How can a protein grip a surface where small hydrophobic patches lie among acidic side chains? A binder has to cover the nonpolar groups while leaving the charges either hydrated or paired. That was the problem posed by this site on the Halobacterial output domain-containing protein from Natronoarchaeum, and the binder was a nanobody (VHH). All structures and binding effects described here were computed, not measured.

Target sequence: MSDGSDDRDTGRRFTFDPDEQPSTVVTEAVAEVRDLEQDELPPLYDAIDGDRLDDVVRSDDPLPAGEPVRVRFRYAGCEITVTSHGAITVSEVDSDDDR

Starting nanobody: QVQLVESGGGLVQAGGSLRLSCAASGNSFSILLAGWYRQTPGSQRELVATIIYLGKTYAGNTNYVDSVKGRFTISGDNAKNTVYLQMSSLKPEDTAVYYCNLGLRNNGSGKKGHYWGQGTQVTVSS

Computed backbone of the complex, before any changes:
Amino acid sequence: MSDGSDDRDTGRRFTFDPDEQPSTVVTEAVAEVRDLEQDELPPLYDAIDGDRLDDVVRSDDPLPAGEPVRVRFRYAGCEITVTSHGAITVSEVDSDDDR
Amino acid sequence: QVQLVESGGGLVQAGGSLRLSCAASGNSFSILLAGWYRQTPGSQRELVATIIYLGKTYAGNTNYVDSVKGRFTISGDNAKNTVYLQMSSLKPEDTAVYYCNLGLRNNGSGKKGHYWGQGTQVTVSS
Repeated sequence: MSDGSDDRDTGRRFTFDPDEQPSTVVTEAVAEVRDLEQDELPPLYDAIDGDRLDDVVRSDDPLPAGEPVRVRFRYAGCEITVTSHGAITVSEVDSDDDR
Repeated sequence: QVQLVESGGGLVQAGGSLRLSCAASGNSFSILLAGWYRQTPGSQRELVATIIYLGKTYAGNTNYVDSVKGRFTISGDNAKNTVYLQMSSLKPEDTAVYYCNLGLRNNGSGKKGHYWGQGTQVTVSS
């Protein structure tokens, strides 16, 4: 049985190829999920440093214990997870206090 | 060119607390990620906690091994190039040498690498 994350795990899934920058794919993915143009989104660097995101998840050196790198952050009303394996998950997150 | 200074270890009774620090010195690098590892004699080094540095904030990008979840907290202070491990509710099985590891990007060359501290002993008595 899944826990209380059923609806919140319906996030949209995206991938990035080795020749793509994860930060670019993140902004494209969020624009698609929010049904907005990219220039209607806030700048990514208000949430994270895109160059550092790219550096961390495209590392040729995995963590010393062989663990995949996973980055989770909020941007433009979404929660984003990026992994070094090339996966991006984007879920809309309302800034609601009603729950 | 990068030097890591670990501190904060020592002897503590079970149930007690310690705060480990790992300060990086040097210049011309960016910290991409940091972790604490621990090792007992005869065992391989075990990952304890990681934090990923995203430039603007360290919040929300931590991961912990299950045995320390809820008891240990990794944090960072980007302005001081320092990573911390707050250890609470310590148990005798937490006894180990704790090592800091930093994943760095050289700002000039862009090359990445991992750097280890020398380790600090944590001993938890019952």

Numbering runs sequentially along each chain, without an antibody numbering scheme. Target residues are labelled as such, and all others belong to the nanobody.

In the starting model, CDR1 placed L32 against target D55 and V56, and L33 against target L63. In CDR2, I52 and L54 together covered target I48, V56 and V71. CDR3 presented R105 and K112 to target D55, while framework residues Y37 and W116 rested on target P64. This design served as the first lead.

## Candidate 1: L54H/K56H/K112N

L54H/K56H/K112N was computed to be unfavorable. L54 had lain against target I48 and V71, while K56 and K112 had hydrogen-bonded to the backbone of target Y45 and D55, respectively. The candidate could not be placed reliably, so its contacts are unknown. Giving up a hydrophobic side chain and two positive charges plausibly suited this acidic, partly nonpolar site poorly.

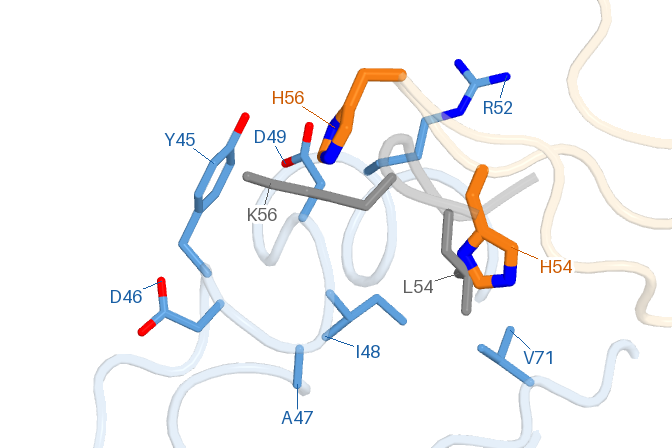
L54H and K56H, with old side chains in gray, new ones in orange, and target Y45 to D49, R52 and V71 in blue. Dashes in these pictures mark polar contacts in a single prediction; the text goes by what most predictions agree on, which may be fewer bonds.

## Candidate 2: L33K/L54H/T57K

With L33K/L54H/T57K, the modelled interaction got weaker. T57 in CDR2 had no consistent partner, but both leucines had met hydrophobic target side chains. No dependable binding geometry emerged, so a penalty for putting polar groups on those patches is only an inference.

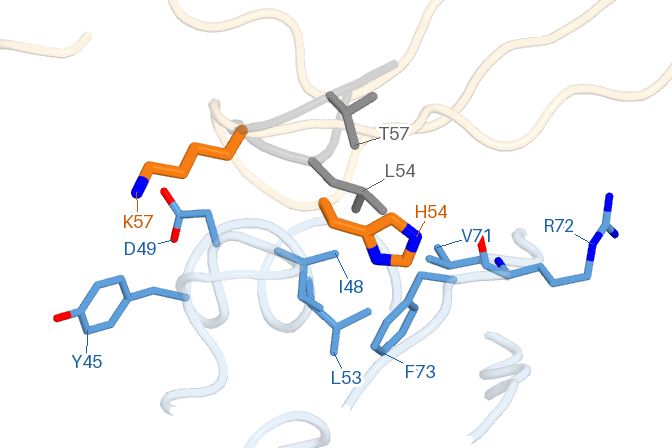
L54H and T57K, overlaid on the earlier pose, near target Y45, I48, D49, L53 and V71 to F73.

## Candidate 3: T50I

T50I left the modelled interaction about the same. In CDR2, threonine had only grazed target L63; isoleucine settled against it, and framework L47 reached target E67. The extra contact brought no clear advantage, and the starting design remained the current lead.

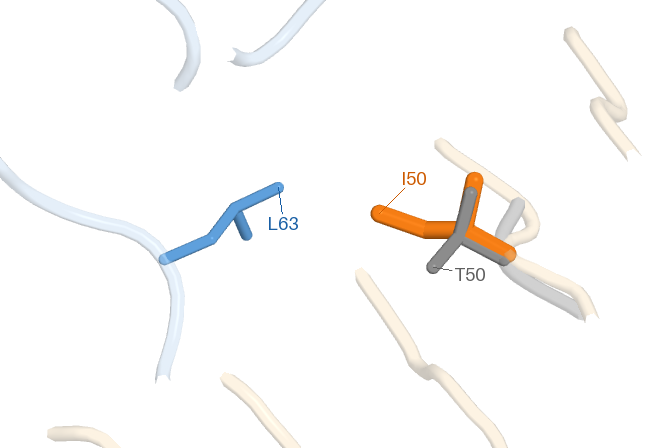
T50I beside target L63.

## Candidate 4: G103F

G103F was computed to be strongly favorable and became the current lead. Glycine at this CDR3 position had made no lasting contact, whereas phenylalanine lay against target S59 and P62. H114 also gained packing on target P62 and a hydrogen bond to the backbone of target D61. The ring probably filled vacant space beside the target loop, burying surface without introducing a polar group that needed a partner.

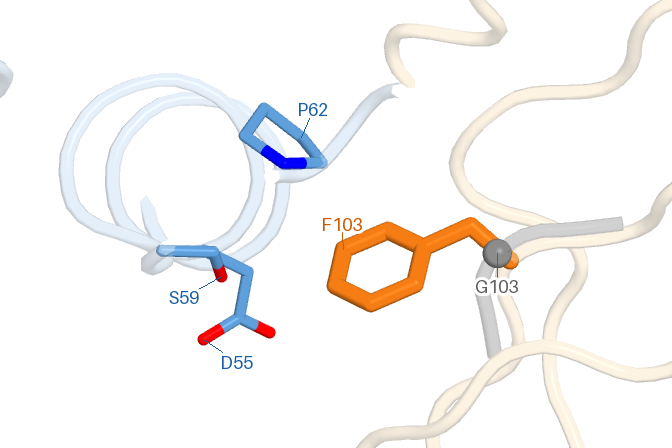
G103F with target D55, S59 and P62.

## Candidate 5: I31L/A34G/Y53F

The modelled interaction got stronger with I31L/A34G/Y53F, and all three edits were carried forward. In CDR1, position 31 kept its backbone hydrogen bond to target R52, and position 34 still had no regular partner. In CDR2, position 53 still only brushed target R52. K112 regained its hydrogen bond to the backbone of target D55, but the edited residues' own contacts did not explain the gain.

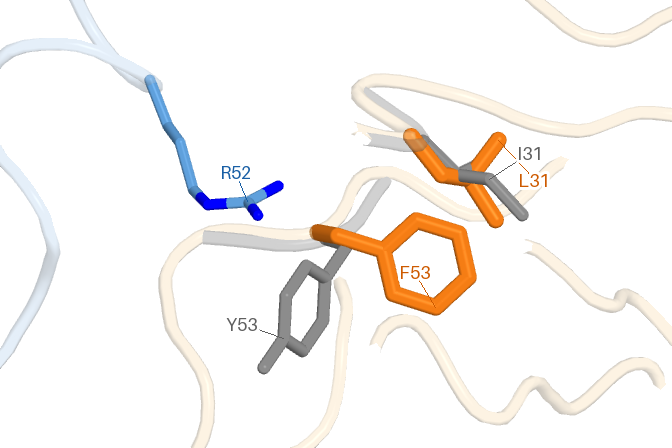
I31L and Y53F near target R52.

## Candidate 6: F53L

F53L was computed to be roughly neutral and was not kept. Leucine, like phenylalanine, hardly reached target R52, suggesting that an aromatic ring was dispensable here. A new hydrogen bond from Y58 to the backbone of target R72 brought no evident benefit.

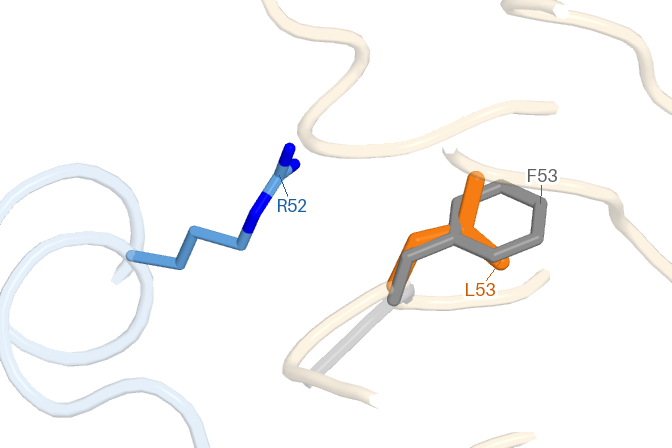
F53L near target R52.

## Candidate 7: L33Y

L33Y weakened the modelled interaction. Leucine had touched target L63; tyrosine also reached target V56 and V69 and hydrogen-bonded to the backbone of target D61. However, F103 and H114 lost their packing on target P62, and K112 lost its hydrogen bond to target S59. The rigid ring may have won its own contacts at the expense of the fit of CDR3.

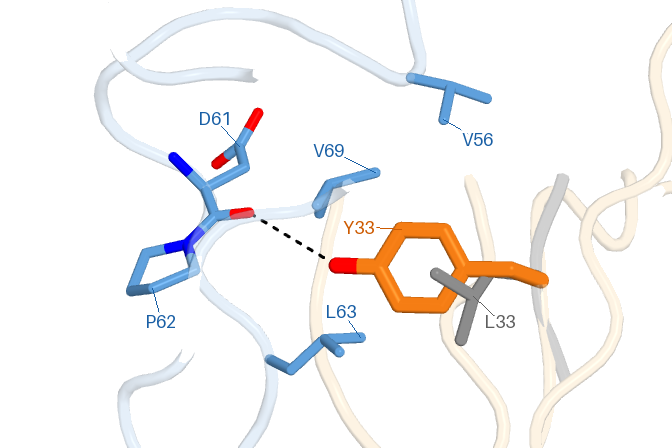
L33Y among target V56, D61, P62, L63 and V69.

## Candidate 8: S30G/L54Q/R105Q

S30G/L54Q/R105Q was computed to be strongly unfavorable. S30 in CDR1 had been marginal, but L54 had covered target I48 and V71, and R105 had formed a salt bridge with target D55. The new complex was too uncertain to interpret. Glutamine offers neither leucine's nonpolar surface nor arginine's charge, so either loss could have contributed.

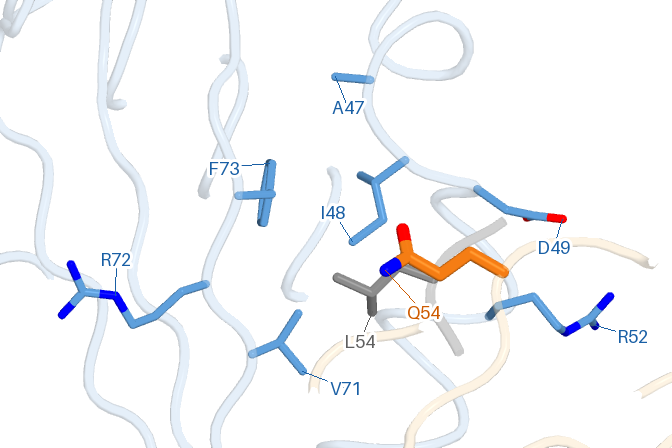
L54Q with target A47 to D49, R52 and V71 to F73.

## Candidate 9: N101S

N101S made little difference to the modelled interaction, and the current lead stood. The shorter CDR3 side chain lost asparagine's contact with target P64. K112 also lost hydrogen bonds, H114 left target P62, and R105 approached the like charge of target R52. These apparent costs did not explain the neutral result.

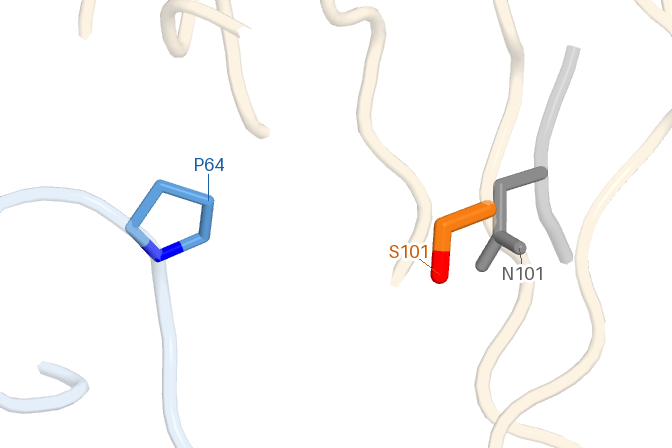
N101S beside target P64.

## Candidate 10: L32D/R105K/K112L

The modelled interaction got much weaker with L32D/R105K/K112L. D32 gained a salt bridge to target R52 but lost leucine's packing on target D55. K105 preserved the bridge to target D55, while L112 traded lysine's salt bridge and hydrogen bonds for packing alone.

Despite some new contacts elsewhere, L31, L33 and I52 lost their holds on target R52, L63 and V56, respectively. The new ion pair apparently could not repay the wider disruption, perhaps because charged groups must shed water to meet.

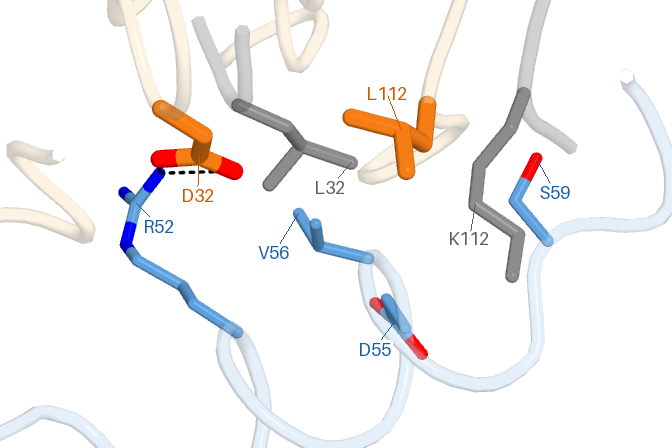
K112L and L32D with target R52, D55, V56 and S59.

## Candidate 11: S30L/L31D/L54Y

S30L/L31D/L54Y was computed to be highly unfavorable, and the nanobody adopted a different pose. L30 found no stable partner, and D31 replaced a backbone hydrogen bond to target R52 with a salt bridge. Y54 lay along target Y45 and A47 to D49, losing leucine's contact with target V71 and its backbone pairing with target D49. Tyrosine may have fitted the original recess poorly, though its effect was not isolated.

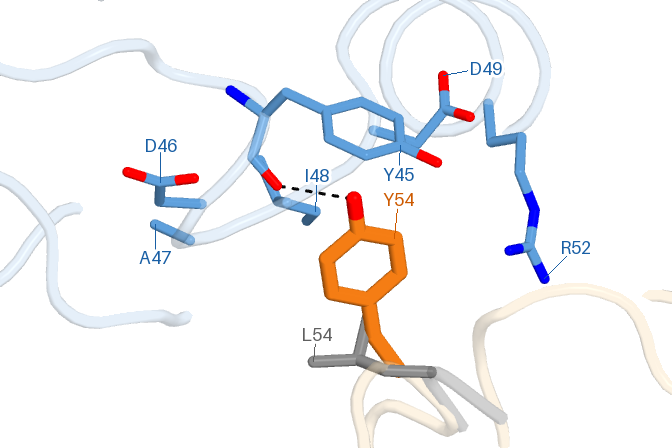
L54Y with target Y45 to D49 and R52, the old binder overlaid on the new pose.

## Candidate 12: G55P/Y58S/R105Q

G55P/Y58S/R105Q gave a weaker modelled interaction. CDR2 positions 55 and 58 had little contact before or after, but Q105 lost the salt bridge to target D55. The pose shifted, separating L31 from target R52, L33 from target L63 and Y37 from target P64. The missing charge or proline's constraint on the backbone could have been responsible.

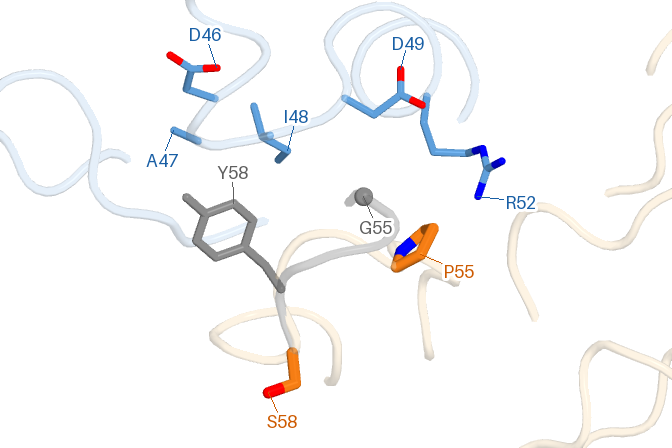
Y58S and G55P near target D46 to D49 and R52.

## Candidate 13: L54F/G55Y/F103R

L54F/G55Y/F103R was computed to be unfavorable. F54 reached further across the hydrophobic patch but lost the backbone hydrogen bond with target D49, and I52 lost target V71. Y55 stayed peripheral. R103 exchanged ring packing for a salt bridge with target D61 and hydrogen bonds to that loop's backbone. Close nonpolar fit may have mattered more here than added charge pairing.

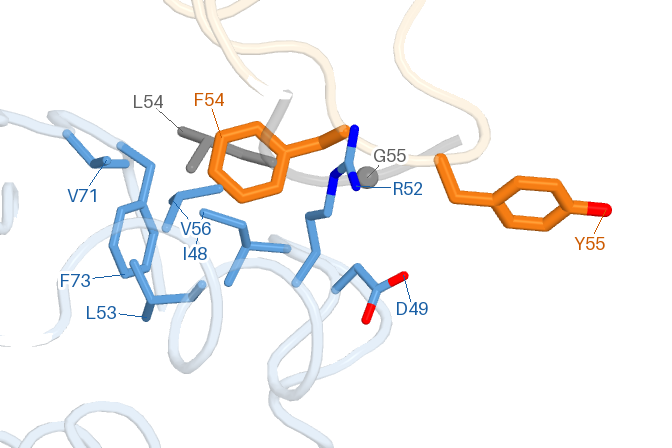
L54F and G55Y with target I48, D49, R52, L53, V56, V71 and F73.

## Candidate 14: L33M/N101A/H114R

L33M/N101A/H114R strengthened the modelled interaction and became the current lead. M33 kept target L63 and added target V56 and P62, while A101 gave up target P64. R114 retained histidine's hydrogen bond to the backbone of target D61 and its packing on target L63 and P64, though not on target P62.

Elsewhere, Y37 hydrogen-bonded to the backbone of target P64, L47 met target A65 and K56 met target D46, while K112 lost hydrogen bonds. Flexible methionine may have fitted where tyrosine was awkward, and arginine may have suited the acidic surroundings, but the credit belongs to the set.

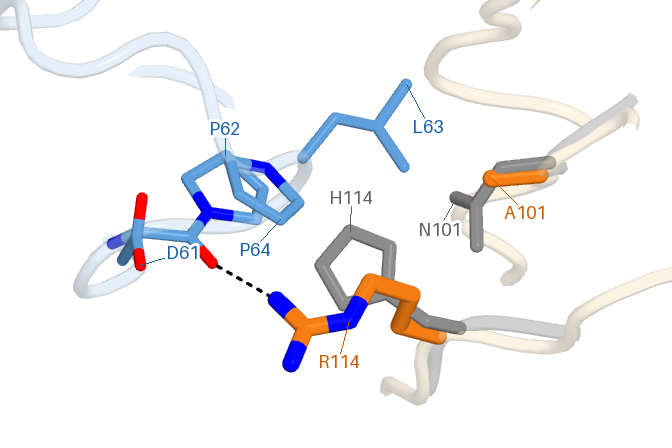
H114R and N101A beside target D61 to P64.

## Candidate 15: F53W

F53W was computed to be unfavorable. Both rings merely skimmed target R52, although K56 lost its contact with target D46. Since leucine had been tolerated here, tryptophan's bulk may have disturbed CDR2, but the contacts offered little explanation.

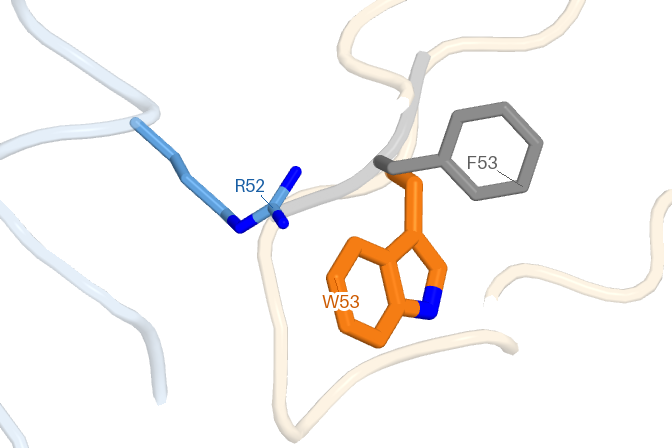
F53W near target R52.

## Candidate 16: Y58F/R105H/K112Y

With Y58F/R105H/K112Y, the modelled interaction became far weaker. Position 58 lost its packing on target F73, as did L54. H105 no longer engaged the target, and Y112 offered target D55 a neutral hydrogen bond in place of a salt bridge. Leaving that aspartate without its positive partners was a likely cost.

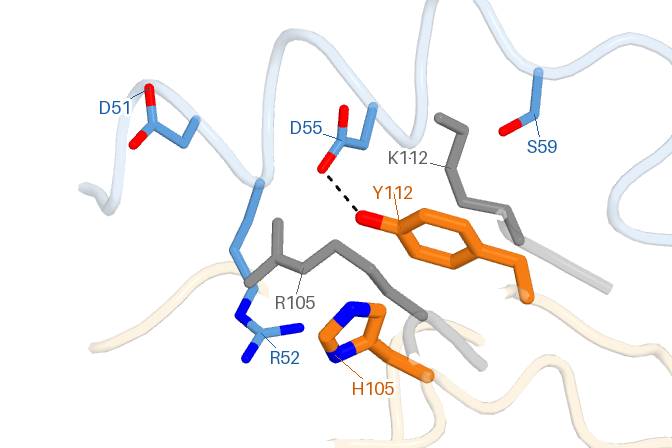
K112Y and R105H with target D51, R52, D55 and S59.

## Candidate 17: G34Y

G34Y was computed to be strongly unfavorable. Glycine had made only glancing contact with target L63, and the tyrosine candidate had no trustworthy placement. Alanine and glycine had both been accommodated, so this position probably lacked room for a large ring.

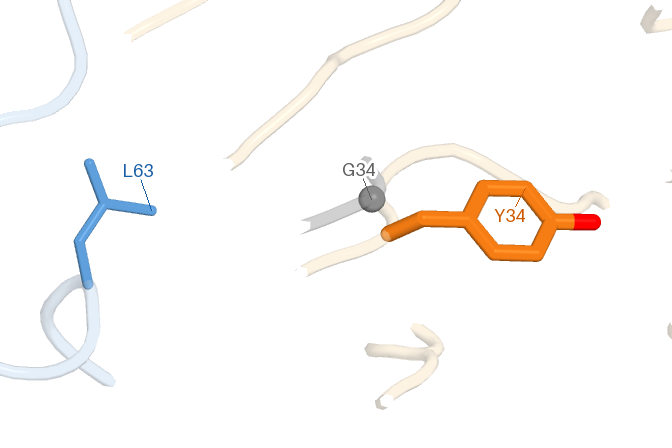
G34Y near target L63.

## Candidate 18: M33Y/I52M/F103V

M33Y/I52M/F103V greatly weakened the modelled interaction. The original residues had together covered target V56, S59, P62, L63 and V71; where their replacements sat was uncertain. Tyrosine at 33 had already been unfavorable alone, and valine at 103 probably lacked phenylalanine's reach. The contribution of I52M could not be separated.

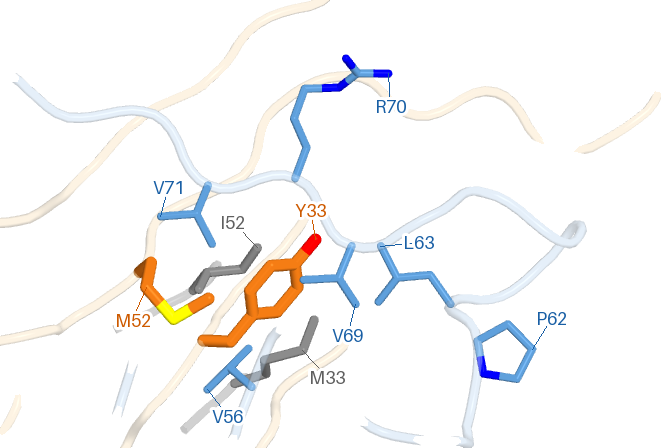
I52M and M33Y with target V56, P62, L63 and V69 to V71.

## Candidate 19: Y58S

After Y58S, the modelled interaction was essentially unchanged, and the edit was not adopted. Serine lost tyrosine's packing on target F73 and found no replacement, suggesting that this contact contributed little.

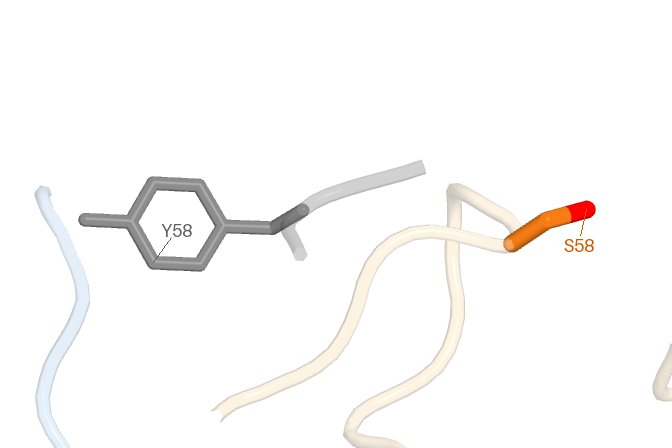
Y58S, with the old binder overlaid on the new pose and no target residue close enough to draw.

## The resulting design

Candidate 14 was the best overall, with a much stronger modelled interaction than the starting nanobody. It carried I31L/L33M/A34G/Y53F/N101A/G103F/H114R.

Final sequence: QVQLVESGGGLVQAGGSLRLSCAASGNSFSLLMGGWYRQTPGSQRELVATIIFLGKTYAGNTNYVDSVKGRFTISGDNAKNTVYLQMSSLKPEDTAVYYCALFLRNNGSGKKGRYWGQGTQVTVSS

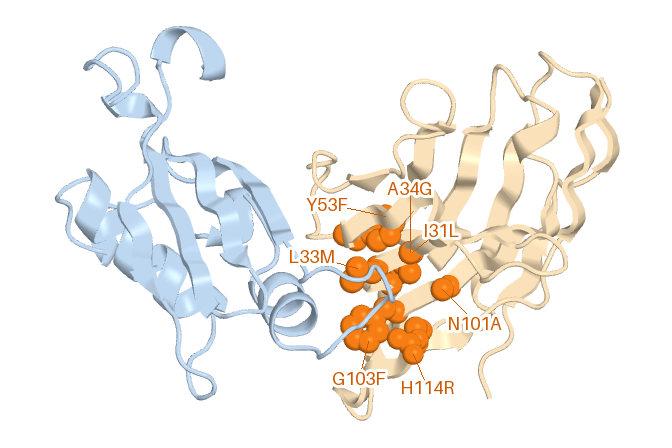
The final complex, with the target in pale blue, the nanobody in pale orange and side chains that differ from the start as orange spheres.

## What this target wants from a binder

The predictions favor well-fitted nonpolar coverage of the target loop from S59 to P64. Phenylalanine at 103 has the clearest support, because its large gain came from a single edit. Leucine or methionine suits position 33, while Y37, R114 and W116 gather around target P64. On the neighboring patch of target I48, V56 and V71, the models favor aliphatic I52 and L54, with the backbone of L54 paired to target D49. Target D55 appears to want positive partners at 105 and 112. The evidence for positions 52, 54, 105, 112 and 114 is less direct, since they changed only alongside other edits.

The predictions also favor keeping position 34 small and avoiding tyrosine at 33 and tryptophan at 53. Combinations that put polar or aromatic residues at 54, aspartate at 31 or 32, or uncharged residues at 105 or 112 were all computed to be unfavorable. Positions 50, 58 and 101 tolerated the single edits tried. Across the site, added contacts alone did not ensure stronger predicted binding, so each edit is best judged together with what its neighbors keep or lose.